Interviewer: Two sequences first. The target is RecA, a bacterial DNA recombination protein, shown here perhaps as a single domain: MYGEGISKVGELVDLGVTAGVVEKSGSWYSYNGERIGQGRDKAKEFLKLNGDMANAIEAAIRANAGLIAAKITVAPTADESDD
The starting binder is an antibody Fv, heavy chain then light chain: VH: EVQLVQSGPELKKPGASVKVSCKASGYPFKLLLINWVRQAPGQGLEWMGWIDAGTGKPTYADDFKGRFVFSLDTSVSTAYLQISSLKAEDTAVYYCERILGPGNWGQGTLVTVSS VL: DIQVTQSPSSLSASVGDRVTITCITSTDIGHGFNWYQQKPGKVPKLLISGGKYLRPGVPSRFSGSGSGTDFTLTISSLQPEDVATYYCLQYYGGSDTFGQGTKVEIK

Predicted complex (target, then binder):
């Protein structure tokens, strides 16, 4: 654990996209209009070293949906809606 | 707090080469993705391409594949634009810009190519 | 490569006028779109990113809208300090593309 209050940065990128907090345009990932990486691996790498932004993304995911925020740390039941 | 400081103006003759530097500070250099943008006098902005400071991999716009080379010296946190076989139409201000995160622009480097 | 067509190339308007600048892309780029302001002799300044996100310190009279292929920068009430050239930028895939620019003047 890296002490950031989330399980993994890669899951944060994926859940961020699902929650509409992280935008994709082609291969570009962005947050609040700021590009964070070309491709998922680059976006993950960026967030690992930009903890304040990673925390902001996690908070925004939680604000958008309580179930989505709970999903970051624990896998819910199979009846959950799709991403 | 992230700053991009570019080298000073250059006056060159046709056929010469020039190397413009862009020194980054306030952020880990290997995480930067650096655009190069050209603006000829009285003209618009032209995207030249970018370089990934972590991998050293450049991407060039079609019009800039050839005489234009992006490079790095990671030991001094500096990106370079080298232009060979300079032509009069290369006269322009050259900017570096940080793509990822909030974005930051260098102050620009005027390259004048004149006989 | 994705083409970007910016219009108009120039405009002249009075203080207080609503000003609209449009960029159209050759393909659907989603929200990968920025607007820049460049005053004479200055470096470009990012005003709006991701199609709609107003950057800190940019006056609220600036707004961006659109997605896909049609993007608009609006100045709701033109001010004297808004005299500048405005550029759009698309970012999608492996290349970025600037629009040709719109020179805005006060008449």
Where does one sit on the other?

Designer: On a strand-and-loop stretch from E23 to Q38 and a helix carrying K42, E45, F46 and L49. Residues marked H: or L: belong to the binder, and unmarked ones to the target; numbering runs straight along each chain. The light chain covers E23 to W28 and the loop at N32 and G33, while the heavy chain reaches the helix. W28 and R35 lie between them and touch both. Every pose and outcome here comes from a structure prediction model, not a laboratory measurement. Each step is compared with the template, the best design so far.

Interviewer: Step 1 combines L:I29->V, L:F33->L and L:Y91->W. Is the effect on affinity positive, negative or null?

Designer: In the template, L:I29 and L:Y91 each give a backbone H-bond to S25, and the L:Y91 ring lies against W28 and R35. L:F33 has no steady contact. The predicted effect is null, so the template stays. L:W91 still covers W28 and R35, adds S30, and moves its backbone H-bond to W28. L:V29 nearly loses S25, and L:Y53 drops its H-bond to E23. Gains and losses probably offset each other.

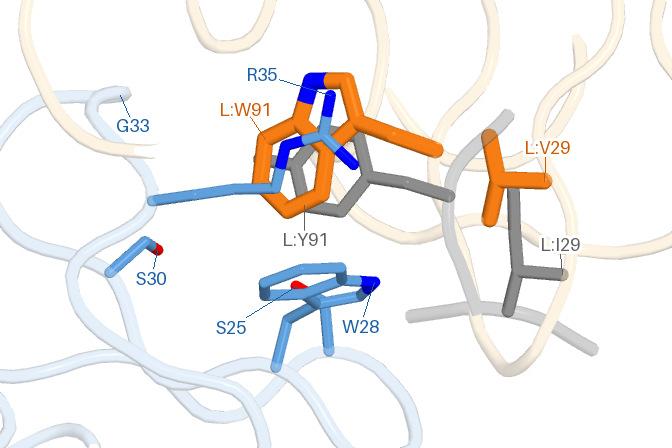
L:Y91->W and L:I29->V beside target residues S25, W28, S30, G33 and R35, with the old side chains gray, the new ones orange and the target blue. Here and below, any dashes link polar atoms that lie close in one sampled model; the description keeps to bonds found in a majority of the models.

Interviewer: Step 2 has H:I99->Y, H:P102->R and L:S49->N. Choose one label: beneficial, detrimental or neutral.

Designer: H:I99 rests on W28 and R35, H:P102 only grazes E34, and the L:S49 side chain H-bonds to the backbone of G33. The predicted label is detrimental, by a large margin, and the template is kept. The model finds no reliable placement for the variant, so there are no new contacts to read. Larger side chains at all three positions may crowd the interface, but nothing separates their effects.

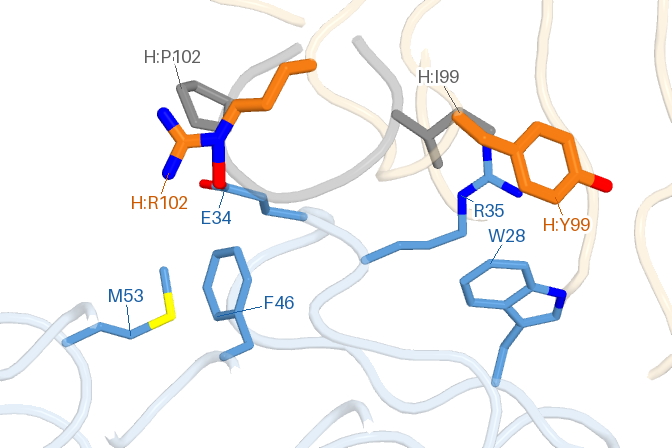
H:I99->Y and H:P102->R near target residues W28, E34, R35, F46 and M53.

Interviewer: Step 3 puts side chains on two glycines, L:G30->E and L:G94->N. Does that make a weaker binder?

Designer: L:G30 has no steady contact and L:G94 just reaches Q38. No, a stronger one is predicted, and this design becomes the template. The L:E30 side chain H-bonds to the backbone of G26, and L:N94 H-bonds to Q38. Polar side chains probably suit these polar surroundings better than bare glycine, though the two arrive together and can't be ranked.

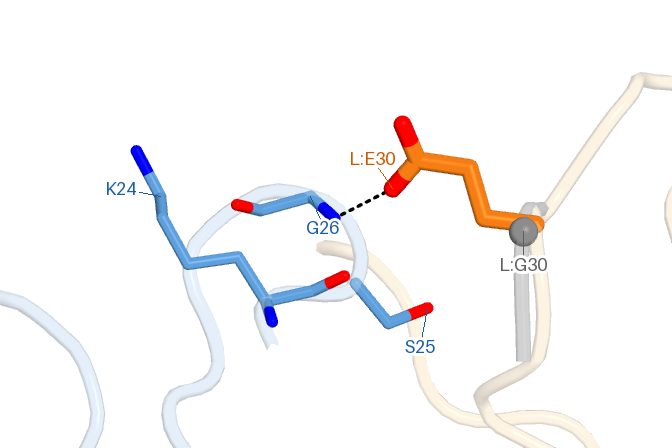
L:G30->E with target residues K24, S25 and G26.

Interviewer: Step 4 goes both ways in size: H:Y27->A and L:G32->Y. Expected to be affinity-enhancing or affinity-reducing?

Designer: H:Y27 H-bonds to N50 and lies against it; L:G32 gives a backbone H-bond to S25. The pair is expected to be strongly reducing, and the template stands. Again the model can't place the variant dependably. One substitution removes the tyrosine's contact group, and the other puts a bulky ring where glycine sits close to the target. Either could be responsible.

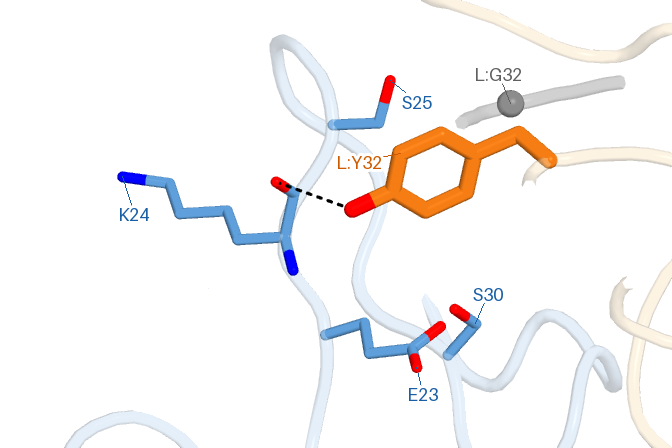
L:G32->Y with target residues E23, K24, S25 and S30.

Interviewer: Step 5 brings in two arginines, H:G101->R and L:G50->R. How does that change affinity?

Designer: H:G101 pairs backbone to backbone with R35, and L:G50 has only a marginal contact with G33. The change probably leaves predicted affinity about the same, so the template doesn't move. The new contacts are many: H:R101 keeps the backbone pairing and forms a salt bridge with the target's D52, while L:R50 forms one with E23. But L:I29 loses its H-bond to S25, and L:R55 loses its H-bond to the backbone of N32. The new charge pairs seem to be paid for elsewhere.

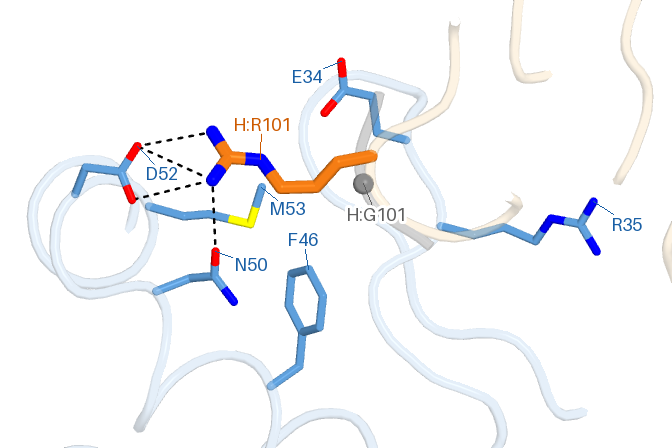
H:G101->R with target residues E34, R35, F46, N50, D52 and M53.

Interviewer: Step 6 is H:L100->P, L:S49->K and L:G93->I. Would this variant outcompete the template?

Designer: H:L100 covers R35, I36 and F46, L:S49 holds G33, and L:G93 makes backbone H-bonds to W28 and Q38. No, plausibly it would lose in the prediction, and the template remains. H:P100 keeps I36 and F46 but not R35, and H:G101 loses its backbone pairing. L:K49 gains a salt bridge with E34 but gives up the H-bond to G33; L:I93 keeps its backbone H-bonds. Proline's rigidity may disturb the heavy-chain loop, though three changes are mixed here.

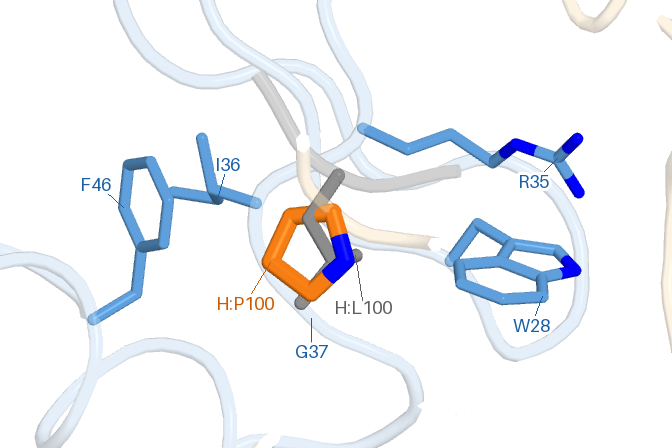
H:L100->P with target residues W28, R35, I36, G37 and F46.

Interviewer: Step 7 takes H:R98->Q, L:S49->I and L:Y91->L. Positive, negative or null?

Designer: H:R98 has no steady contact. L:S49 has its H-bond to G33, and L:Y91 has W28, R35 and the backbone H-bond to S25. The predicted effect is negative, and large; the template holds. L:I49 touches G33 and E34 but cannot make the serine's H-bond. L:L91 keeps R35 and loses W28, perhaps because leucine has no aromatic ring to offer that tryptophan. The steps so far don't say which change costs most.

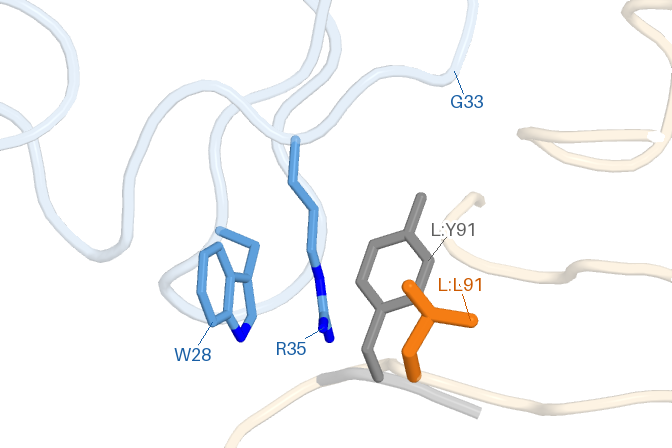
L:Y91->L with target residues W28, G33 and R35.

Interviewer: Step 8 returns to the same loop with L:Y91->W, L:G93->E and L:D96->E. One label, please: beneficial, detrimental or neutral?

Designer: L:Y91 and L:G93 have the contacts already described, and L:D96 forms a salt bridge with R35. The predicted label is beneficial, and this becomes the template. L:W91 stays on W28 and R35, L:E96 keeps the salt bridge, and L:E93 adds side-chain H-bonds to S27 while retaining the backbone ones to W28 and Q38. The clearest gain is a polar side chain facing S27 where glycine had none, though the set was tried only as a whole.

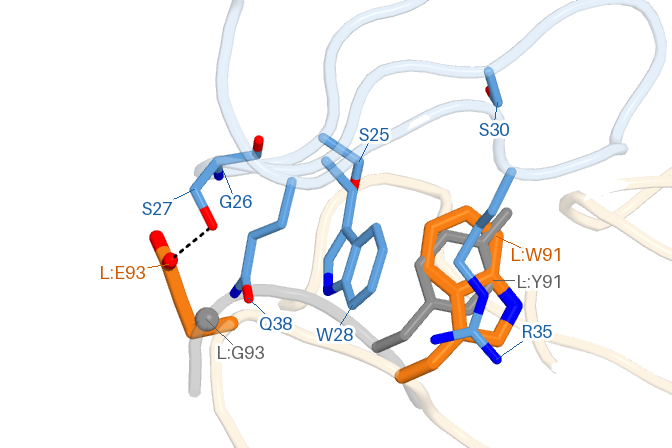
L:Y91->W and L:G93->E among target residues S25, G26, S27, W28, S30, R35 and Q38.

Interviewer: Step 9 makes the heavy chain more polar: H:L31->S, H:I99->K and H:G101->S. A weaker binder?

Designer: H:L31 lies on E45 and L49, H:I99 on W28 and R35, and H:G101 pairs with the backbone of R35. Yes, weaker in the prediction, so the template stays put. H:S31 keeps L49 and trades E45 for F46, and H:S101 keeps the pairing. H:K99 loses W28 and sits near R35, which has the same charge. Losing the greasy contact with W28 is a likely cost.

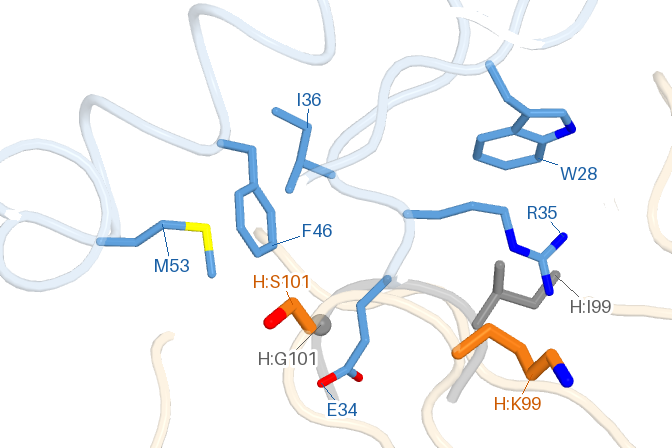
H:G101->S and H:I99->K near target residues W28, E34, R35, I36, F46 and M53.

Interviewer: Step 10 is H:Y27->M, L:R55->Y and L:Y92->M. Enhancing or reducing?

Designer: H:Y27 holds N50. L:R55 forms a salt bridge with E34 and H-bonds to the backbone of N32, and L:Y92 covers G26. The set is expected to be reducing, and the template carries on. H:M27 shifts to F46, L:Y55 has no steady contact, and L:M92 still covers G26. Tyrosine has no positive charge to offer E34, which probably hurts, but the loss of N50 may matter too.

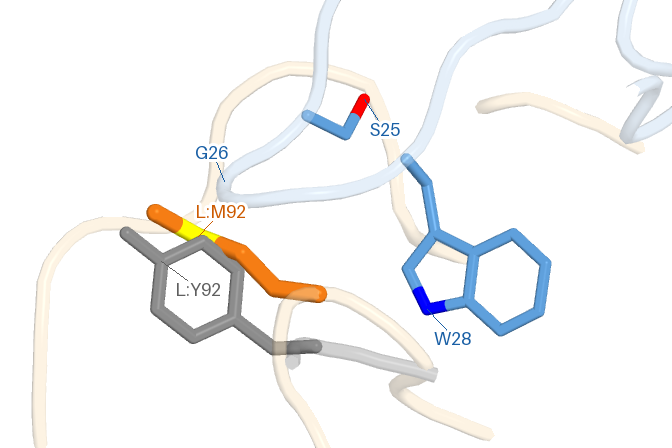
L:Y92->M with target residues S25, G26 and W28.

Interviewer: Step 11 has H:D52->G, L:H31->Y and L:E93->L. How does affinity change?

Designer: H:D52 forms a salt bridge with K42, L:H31 touches E23 and S25, and L:E93 H-bonds to S27. This probably lowers predicted affinity by a lot, and the template is unchanged. The model offers no trustworthy pose to compare. Glycine can't replace the charge opposite K42, nor leucine the H-bonds to S27, so either loss could contribute.

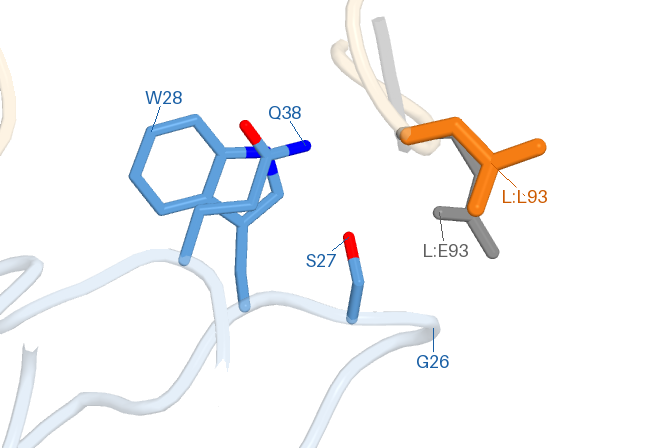
L:E93->L laid onto the earlier design's pose, with target residues G26, S27, W28 and Q38.

Interviewer: Step 12 pairs H:I99->R with L:E93->H. Would it outcompete the template?

Designer: H:I99 is on W28 and R35, and L:E93 is at S27. No, plausibly it would lose, by the prediction, and the template survives. L:H93 reproduces nearly all the glutamate's contacts. H:R99 stays on R35, with like charges close together, and loses W28. That lost contact is the more visible fault, though the histidine isn't cleared.

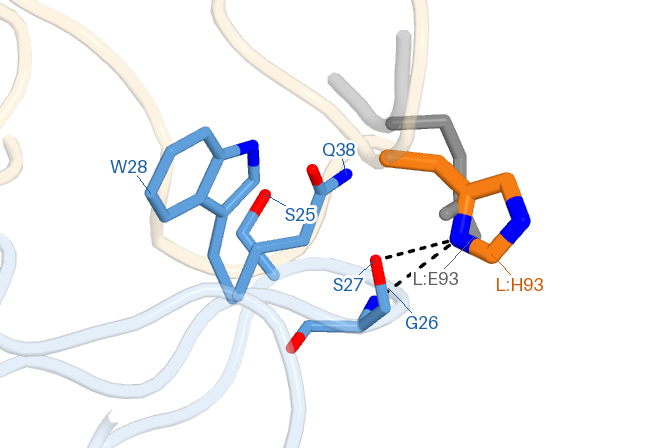
L:E93->H with target residues S25, G26, S27, W28 and Q38.

Interviewer: Step 13 reverses the charge: H:I99->E, with H:P102->Y and L:E93->Q. Positive, negative or null?

Designer: The old contacts are W28 and R35 for H:I99, a faint one with E34 for H:P102, and S27 for L:E93. The predicted effect is negative, and the template stays. H:E99 does form a salt bridge with R35, H:Y102 lies on E34, and L:Q93 matches the glutamate's contacts. Yet W28 is lost again at H:99, and H:G101 loses its backbone pairing. A favorable charge apparently doesn't make up for the missing hydrophobic contact.

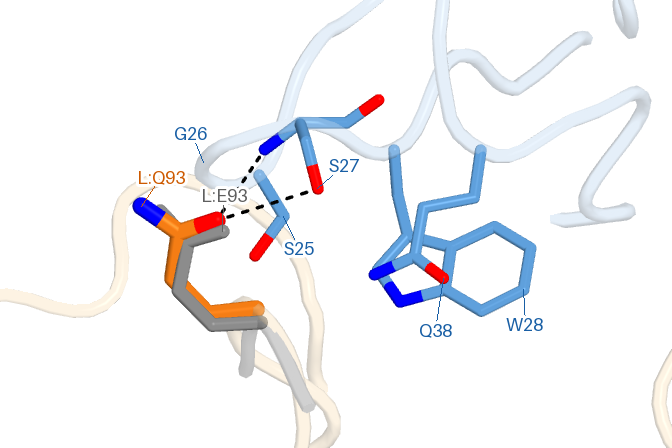
L:E93->Q with target residues S25, G26, S27, W28 and Q38.

Interviewer: Step 14 is H:I99->K, L:S49->I and L:Y92->N. Which label fits?

Designer: H:I99 touches W28 and R35, L:S49 H-bonds to G33, and L:Y92 covers G26. Detrimental, the model predicts, and severely; the template is retained. There's no dependable pose, so the contacts can't explain it. All three replacements exchange greasy for polar or the reverse, a plausible source of trouble.

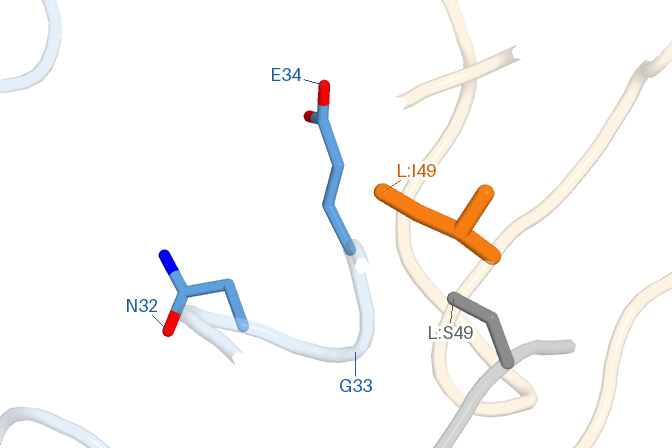
L:S49->I with target residues N32, G33 and E34.

Interviewer: Step 15 takes H:L31->K, L:G51->A and L:W91->Y. Does this make a weaker binder?

Designer: H:L31 lies on E45 and L49, L:G51 touches nothing steadily, and L:W91 covers W28 and R35. No, a stronger one is predicted, and it becomes the template. H:K31 keeps both neighbors and adds a salt bridge with E45; L:Y91 covers the same pair as the tryptophan. Opposite charges at E45 are the likeliest benefit, though the substitutions weren't separated.

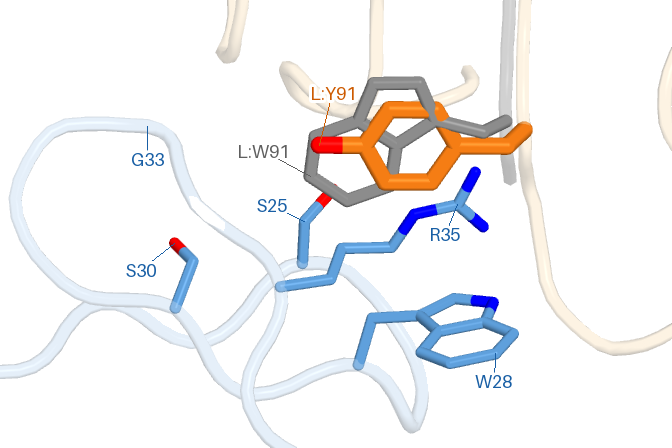
L:W91->Y with target residues S25, W28, S30, G33 and R35.

Interviewer: Which design ends up best overall?

Designer: That one, from step 15, predicted to be far better than the start. Its heavy and light chains read: VH: EVQLVQSGPELKKPGASVKVSCKASGYPFKKLLINWVRQAPGQGLEWMGWIDAGTGKPTYADDFKGRFVFSLDTSVSTAYLQISSLKAEDTAVYYCERILGPGNWGQGTLVTVSS VL: DIQVTQSPSSLSASVGDRVTITCITSTDIEHGFNWYQQKPGKVPKLLISGAKYLRPGVPSRFSGSGSGTDFTLTISSLQPEDVATYYCLQYYENSETFGQGTKVEIK

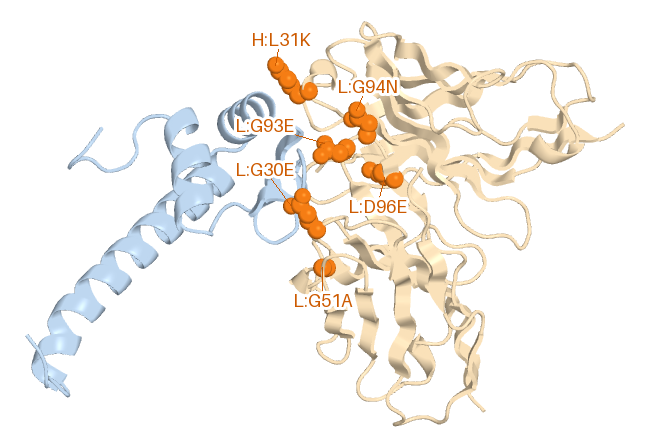
The whole final complex, with the target pale blue, the binder pale orange, and side chains that differ from the start shown as orange spheres.

Interviewer: So what does this target want from a binder?

Designer: The predictions favor a hydrophobic and aromatic grip on W28 and R35, ringed by matched charges. At H:99, keep isoleucine: tyrosine, lysine, arginine and glutamate all appear in losing sets, even when glutamate pairs with R35. At L:91, keep an aromatic residue; tyrosine and tryptophan both serve, while leucine appears in a heavy loss. H:L100 also belongs to this core, and proline there did poorly in company.

For charge, the predictions favor an acid at L:96 for R35, H:D52 for K42, L:R55 for E34 and lysine at H:31 for E45. Small or polar residues suit the edges: L:S49 at G33, L:G32 at S25, and the L:E30 and L:N94 pair. Keep H:Y27 for N50. L:E93 suits S27, but glutamine and histidine make similar contacts in losing sets, so its advantage isn't fully explained.

Avoid replacing H:I99 with a charge, L:S49 with something bulkier, or L:G32 with a large ring. Most of these lessons come from combined substitutions, so they're leanings rather than proofs, and whether any of these designs really binds is unknown.